Engineer: The target is uroporphyrin-III C-methyltransferase, with this sequence: MSMITIKRVYSDPEDADGFRVLVDRIWPRGMSKENAKLDLWMKDVAPSNELRKWFSHDPDKWDEFKTRYLKELEDKKELITHLKSLEYTNKTLTLIYSARDEKHNNAVVLRELLNKTLGD

The starting binder is an antibody Fv: VH: QVQLVQSGAEVKKPGSSVKVSCKASGGDTDDDAIHWVRQAPGQGLEWMGGITIFIERSDYNQRFKGRVTITADESTSTAYMELSSLRSEDTAVYYCARIPYGSYSWLQTDYWGQGTLVTVSS VL: DIVMTQTPLSLSVTPGQPASISCRSSQSYLMNYGKLFLHWYLQKPGQSPQLLIYFASKLASGVPDRFSGSGSGTDFTLKISRVEAEDVGVYYCMQGLGLVFTFGQGTKLEIK

Folding the sequences together gives this model.
């Protein structure tokens, strides 16, 4: 059975991560390509610069951020389907993000959307 | 305008290796993949492998995995395909192709190099 | 590994007549995603391959609308409503799975 996980880019890479895709628009500060051990950088699935700057990782804005980000993703169906194919092909897809807040970030929203794509 | 220019034709002896280059220029896609596809005389297209330019993740057709190495030099925007332990059946035209990876919003076509003929004979 | 099987392997068509080419994938688990990764290429004599149709049914830029693609799951079809002299060449389907791609054997189209 395949799965989608999320992991902070500054956490140690593990073989169990499977396919590692960075879903931020901006490259993580202080991170080399060698240390990141990414398989793909999918900038275009990340929140727009406007949305990212507005949100600024403010937990009070979380519900509106999710709504606005999901709205942006409606125009990126092909990218979502690609992520699903990477999950099937590699058994585990790990969405990599840089935000310090592990509960209120774009990767959380993406994982929820990708899990719904399989479900109802 | 996207353009892929490959190195010139080569004649090789059995048992040797060949390294074909593919220089990319133009375009507006970020982390596209360069793929290598070969075509023996009178035969169909055969995917050999590919590489993502920035991340440098490479993947191979398992038929070739032990003999083919695909690399990239980001600073020159050039991908390389090296095929070792050449045999006469490796005589083919080798193409590189730029197939957008991770985004479809602006691209409705692929880009192909002109092809490089590699002849393996004694 | 995915095996892509094209039928027929060659066609000889009178100008103005329709043509149809089938492509079948060996991998049934792609049923929900198969068309997203199914593309058609035309290689005209002496040329590099050129993308004709992507995502099973979408025309690439500059491709005439007499070409169409359809299908889902494991079975896909390319149709030419009226074959013209410029359509001569070899047609390939290609399917990706993740980052790996496989071509069909090719279908040679000739004018008789």

Where does it sit?

Analyst: Every structure and binding outcome here comes from computation, not experiment. H: and L: mark the binder's heavy and light chains, target residues have no prefix, and numbering is sequential along each chain.

In CDR-H2, H:Phe54 and H:Ile55 lie against Trp27 and Trp41, while H:Arg57 pairs with Asp39. The light chain meets a helix carrying Glu78, Thr81, His82 and Ser85. Each step is compared with the parent sequence, meaning the best design so far.

Engineer: What happens with H:Arg57Leu in CDR-H2 and H:Ser103Tyr in CDR-H3?

Analyst: Computed binding goes down sharply. In the parent, H:Arg57 rests on Phe19 and forms a salt bridge with Asp39, while H:Ser103 only grazes Asp44 and Leu79. Leucine cannot keep that charge pair and tyrosine may crowd its site, but the variant has no reliable pose to check either idea against.

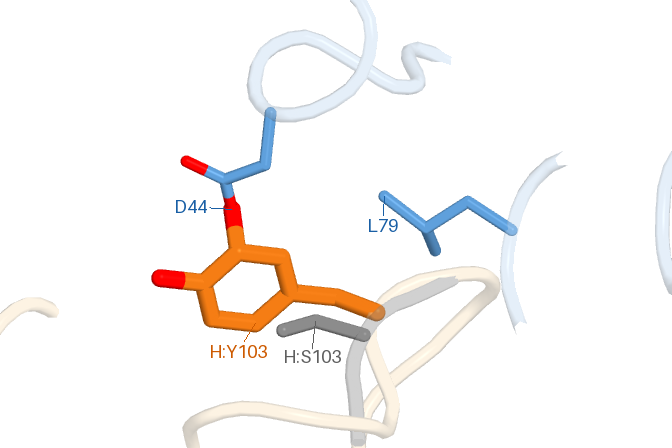
H:Ser103Tyr near Asp44 and Leu79, with the old side chain gray, the new one orange and target residues blue. The close-ups each come from a single predicted structure, whose polar contacts are dashed; the description keeps to bonds found in a majority of the models.

Engineer: And H:Phe54Tyr in CDR-H2 with L:Leu36Tyr in CDR-L1?

Analyst: That pair ranks far lower. H:Tyr54 keeps the packing against Trp27, Lys33 and Trp41 and the backbone hydrogen bond to Lys33. L:Tyr36, however, loses leucine's contact with Thr81, the binder shifts, and H:Asp30 stops packing against Lys43. The bulkier ring at L:36 may fit poorly, though neither mutation is tested alone.

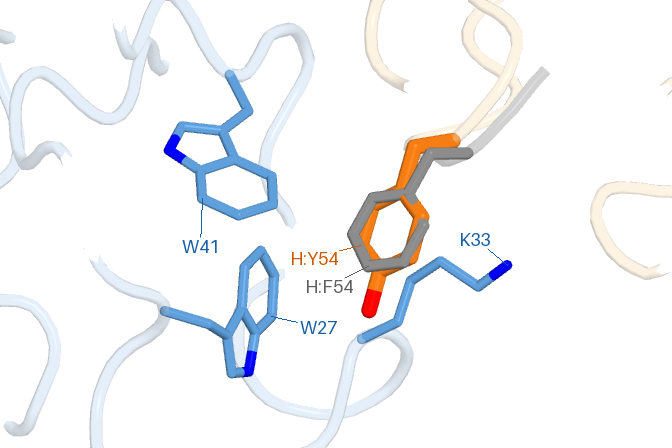
H:Phe54Tyr beside Trp27, Lys33 and Trp41.

Engineer: What about H:Asp30Lys in CDR-H1 and L:Gly98Gln in CDR-L3?

Analyst: Predicted affinity is about the same, so the parent sequence stays. H:30 trades its salt bridge with Lys43 for packing on Trp41, and no longer puts a negative charge near Asp44. L:Gln98 rests on Leu86, which glycine hardly reaches, and L:Tyr33 gains packing and a hydrogen bond to the backbone of Gly119. Gains and losses may cancel.

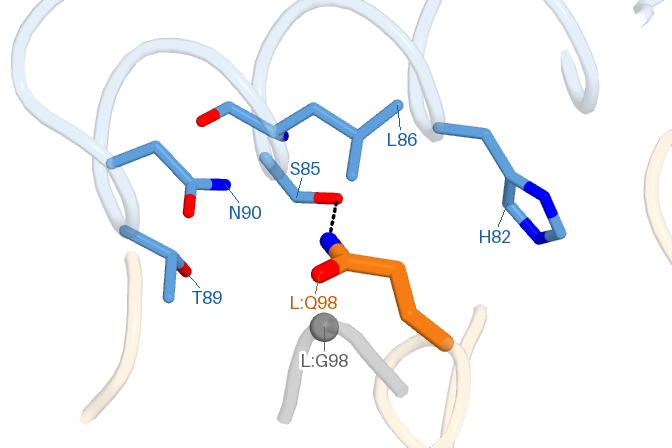
L:Gly98Gln near Ser85, Leu86 and Thr89, with the old binder laid onto the new pose.

Engineer: How does H:Phe54Glu fare with L:Phe37Tyr in CDR-L1?

Analyst: The variant is predicted to bind more weakly. H:Glu54 keeps Trp41 and forms a salt bridge with Lys43, but gives up Trp27 and Lys33. Nearby, H:Ile55 loses Trp41 and H:Arg57 loses Phe19. L:Tyr37 adds hydrogen bonds to His82 and Ser85, and H:Glu56 and L:Tyr33 gain packing, yet these apparently cannot make up for losing a ring against the tryptophans.

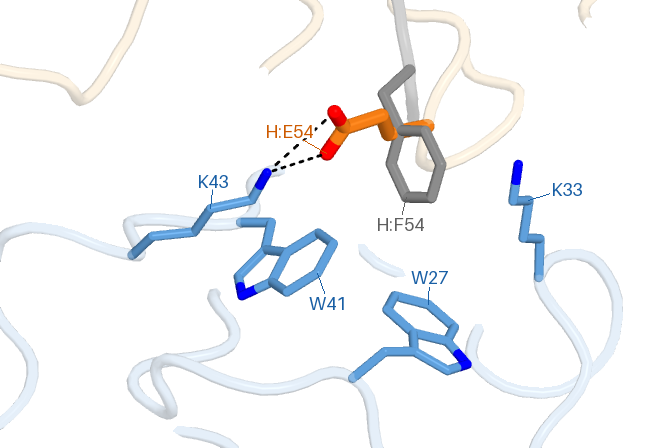
H:Phe54Glu among Trp27, Lys33, Trp41 and Lys43.

Engineer: And H:Phe54Asp with L:Leu36Thr?

Analyst: Predicted affinity is much lower, and no dependable pose emerges. Both mutations put smaller, polar side chains where hydrophobic ones cover the target, at Trp27 and Trp41 for H:54 and at Thr81 for L:36. Losing that cover is a plausible cause.

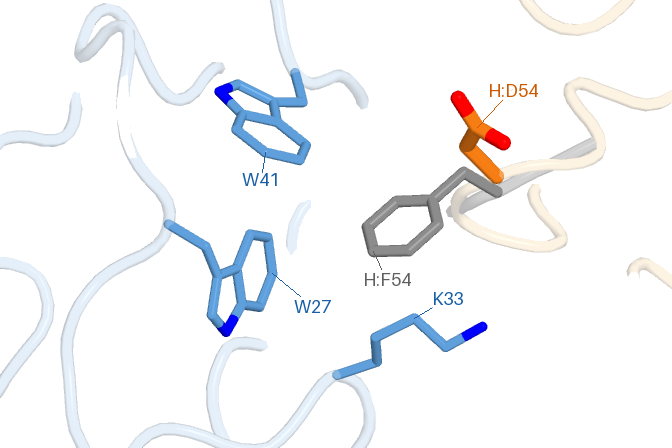
H:Phe54Asp by Trp27, Lys33 and Trp41, with the variant laid onto the earlier design's pose.

Engineer: What do H:Ile55Leu in CDR-H2 and H:Gly102Ser in CDR-H3 do?

Analyst: They leave computed binding essentially unchanged and are not kept. Leucine, branched differently, still touches Trp27, Leu38 and Leu40 but misses Asp39 and Trp41. H:Ser102 just brushes His82. Elsewhere L:Tyr33 gains Ser85 and H:Arg57 loses Phe19. The patch seems to tolerate a reshaped aliphatic side chain.

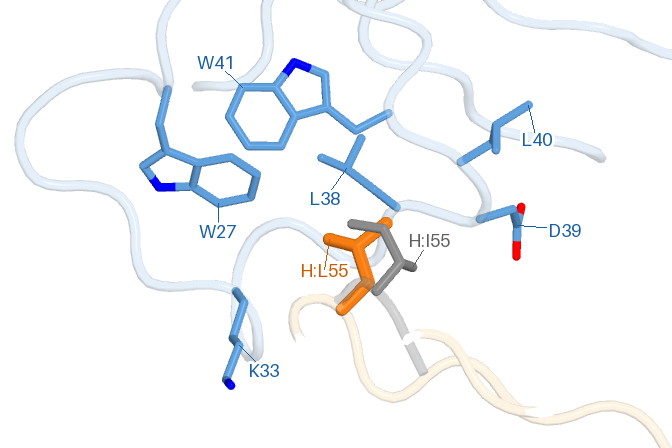
H:Ile55Leu with Trp27, Leu38, Asp39, Leu40 and Trp41.

Engineer: What about H:Trp106Val in CDR-H3 and L:Phe37Leu?

Analyst: This design ranks higher and becomes the parent sequence. H:Val106 drops tryptophan's contact with Asp44, L:Leu37 meets Thr81 instead of His82 and Ser85, and L:Tyr33 picks up Gly119. Those contacts do not clearly explain the gain. Trimming two bulky rings may let the loops settle better, but either mutation could be responsible.

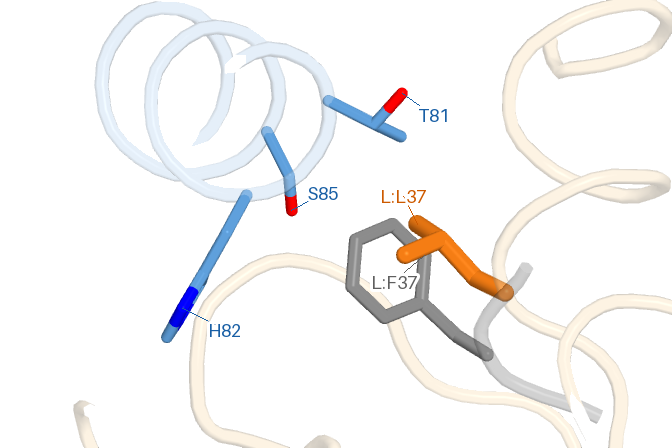
L:Phe37Leu beside Thr81, His82 and Ser85.

Engineer: On that parent, what comes of H:Tyr101Pro in CDR-H3 with L:Gly98Gln?

Analyst: They are predicted to weaken binding greatly, and the variant cannot be placed with confidence. In the new parent, H:Tyr101 lies against His82 and hydrogen-bonds to Ser85, which also bonds to the backbone of L:Gly98. Proline removes the ring and hydroxyl and constrains the loop. It is the likelier culprit, since the glutamine is tolerated earlier, though in a different background.

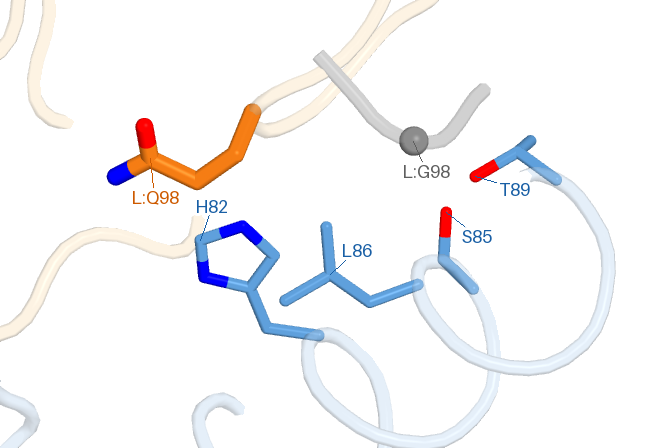
L:Gly98Gln near His82, Ser85, Leu86 and Thr89, with the variant laid onto the earlier design's pose.

Engineer: And H:Asp30Trp with L:Tyr33Leu in CDR-L1?

Analyst: The ranking hardly moves, and the parent stays. H:Trp30 replaces the Lys43 salt bridge with packing on Trp41 and Lys43. L:Leu33 keeps Leu118 and exchanges Lys84 and Gly119 for Tyr88. H:Tyr104 gains Met42, while H:Tyr101 loses His82 and L:Leu99 loses Leu86. It looks like an even trade.

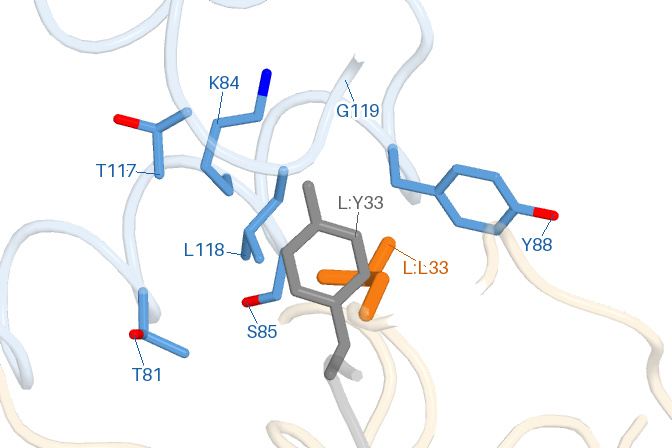
L:Tyr33Leu among Lys84, Tyr88, Leu118 and Gly119.

Engineer: How about H:Arg57Lys and L:Tyr33Gln?

Analyst: Computed binding goes down. Lysine preserves the Asp39 salt bridge but not the Phe19 contact, which may need arginine's broad, flat tip. L:Gln33 holds none of tyrosine's contacts with Lys84, Leu118 and Gly119, and L:Leu37 leaves Thr81. Lost packing on either chain could account for it.

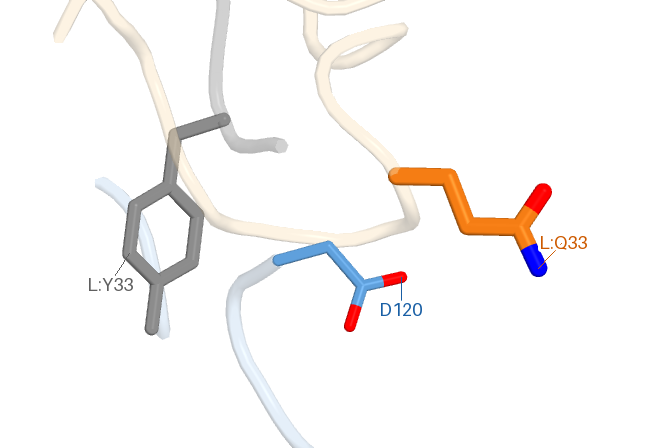
L:Tyr33Gln and Asp120, with the old binder laid onto the new pose.

Engineer: What of H:Arg57Leu with L:Asn32Arg in CDR-L1?

Analyst: It is predicted to bind far more weakly. Leucine again removes the partner for Asp39, and a long, charged arginine replaces the asparagine resting on Gly119. The new contacts are too uncertain to read, but both steps containing H:Arg57Leu fall steeply, which casts suspicion on it.

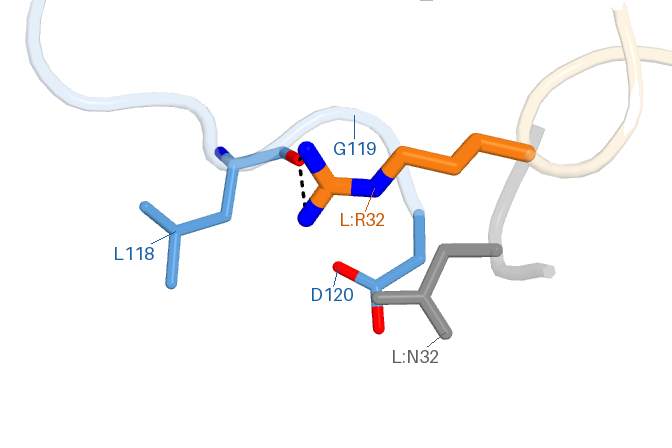
L:Asn32Arg near Leu118, Gly119 and Asp120.

Engineer: And L:Leu36Val with L:Gly98Glu?

Analyst: This ranks much lower, with no trustworthy pose. Valine may be too short to reach Thr81 as leucine does. Glutamate adds bulk and charge where glycine's backbone bonds to Ser85, and burying an unpaired charge is usually costly. Both explanations are inferred from the parent.

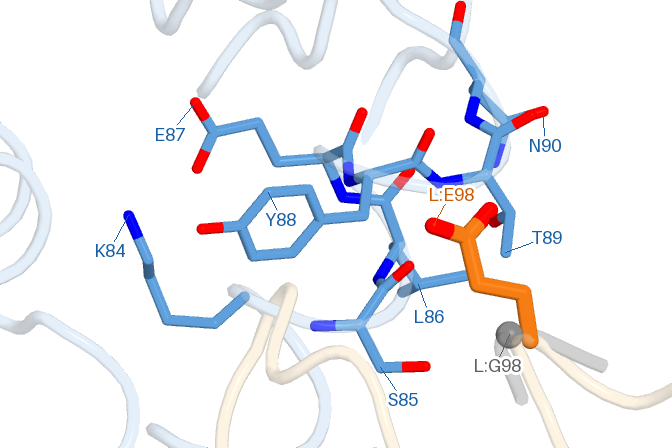
L:Gly98Glu near Ser85, Leu86 and Thr89, with the variant laid onto the earlier design's pose.

Engineer: What happens with L:Leu97Asn and L:Leu99Ile, both in CDR-L3?

Analyst: Predicted affinity is lower. L:Asn97 swaps packing on Thr89 for a hydrogen bond to it and adds a backbone bond to His82. L:Ile99 keeps Phe19 but loses Leu86. Other light-chain contacts rearrange along the helix, and the bond between L:Gly98 and Ser85 disappears. New hydrogen bonds must repay the cost of shedding water, so they may not offset the lost hydrophobic contact.

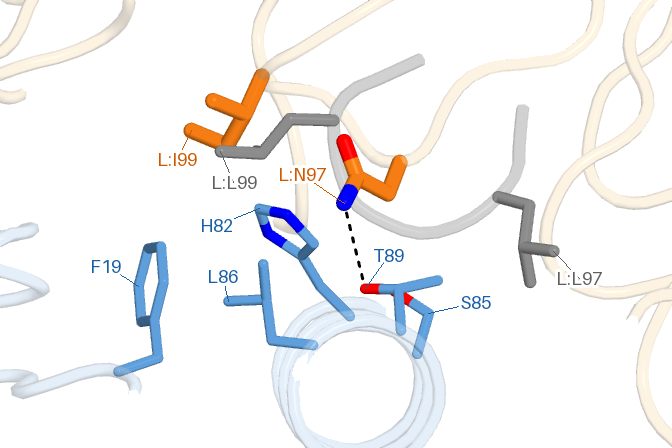
L:Leu97Asn and L:Leu99Ile with Phe19, His82, Ser85, Leu86 and Thr89.

Engineer: How does L:Phe55Tyr in CDR-L2 do with L:Gly98Asn?

Analyst: The pair is predicted to weaken binding. L:Tyr55 only skims Glu78, where phenylalanine packs, and L:Asn98 loses the backbone bond to Ser85. The binder shifts, shedding light-chain contacts with Gly119, Thr81 and Phe19. Glycine may permit a close approach that asparagine disturbs, although the added hydroxyl at L:55 could also contribute.

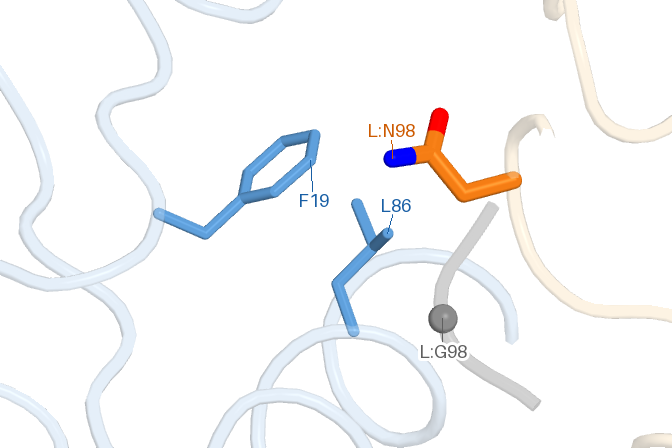
L:Gly98Asn near Phe19 and Leu86, with the old binder laid onto the new pose.

Engineer: And H:Gly102Ser with L:Leu97Phe?

Analyst: Computed binding goes up, and both mutations enter the parent sequence. Where leucine meets only Thr89, L:Phe97 spreads across Ser85, Tyr88 and Thr89, though L:Leu37 loses Thr81. H:Ser102 makes only glancing contact with Leu40 and His82. The broader ring against the helix is the likelier explanation, but no variant isolates it.

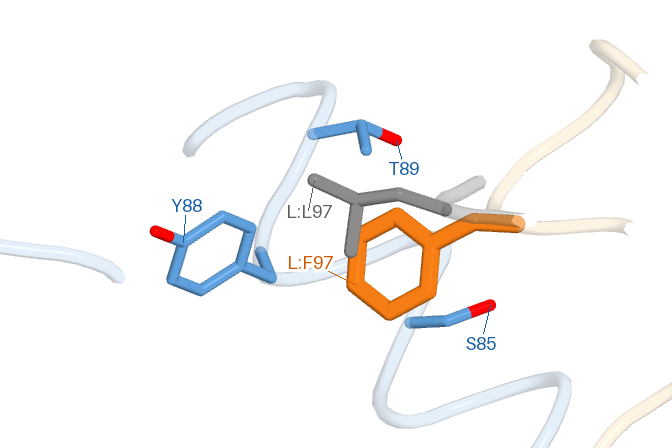
L:Leu97Phe beside Ser85, Tyr88 and Thr89.

Engineer: Which design comes out best overall?

Analyst: The one carrying H:Gly102Ser, H:Trp106Val, L:Phe37Leu and L:Leu97Phe. It is predicted to bind more tightly than the start, with moderate confidence in the modelled interface: VH: QVQLVQSGAEVKKPGSSVKVSCKASGGDTDDDAIHWVRQAPGQGLEWMGGITIFIERSDYNQRFKGRVTITADESTSTAYMELSSLRSEDTAVYYCARIPYSSYSVLQTDYWGQGTLVTVSS VL: DIVMTQTPLSLSVTPGQPASISCRSSQSYLMNYGKLLLHWYLQKPGQSPQLLIYFASKLASGVPDRFSGSGSGTDFTLKISRVEAEDVGVYYCMQGFGLVFTFGQGTKLEIK

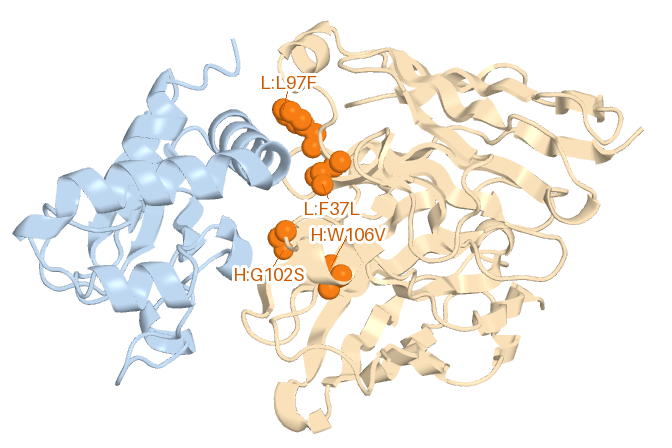
The whole final complex, with the target pale blue, the binder pale orange and side chains that differ from the start as orange spheres.

Engineer: So what does this target want from a binder?

Analyst: The mutations all come in pairs, so single-position lessons are inferences. On the heavy chain, the predictions favor phenylalanine at H:54 and an aliphatic residue at H:55 against Trp27 and its neighbors. They also favor arginine at H:57, reaching both Asp39 and Phe19, and tyrosine at H:101 against His82. H:30 is more permissive.

Along the helix, they favor leucine at L:36 on Thr81, phenylalanine at L:55 on Glu78, phenylalanine at L:97 across Tyr88 and Thr89, and leucine at L:99 between Phe19 and Leu86. Tyrosine or leucine serves at L:33, and glycine is the safest choice at L:98. Bulk does not help everywhere, since smaller aliphatic residues at H:106 and L:37 together rank above the original rings.

The predictions argue against acids at H:54, leucine at H:57, proline at H:101, and giving up hydrophobic packing for an extra hydrogen bond or salt bridge.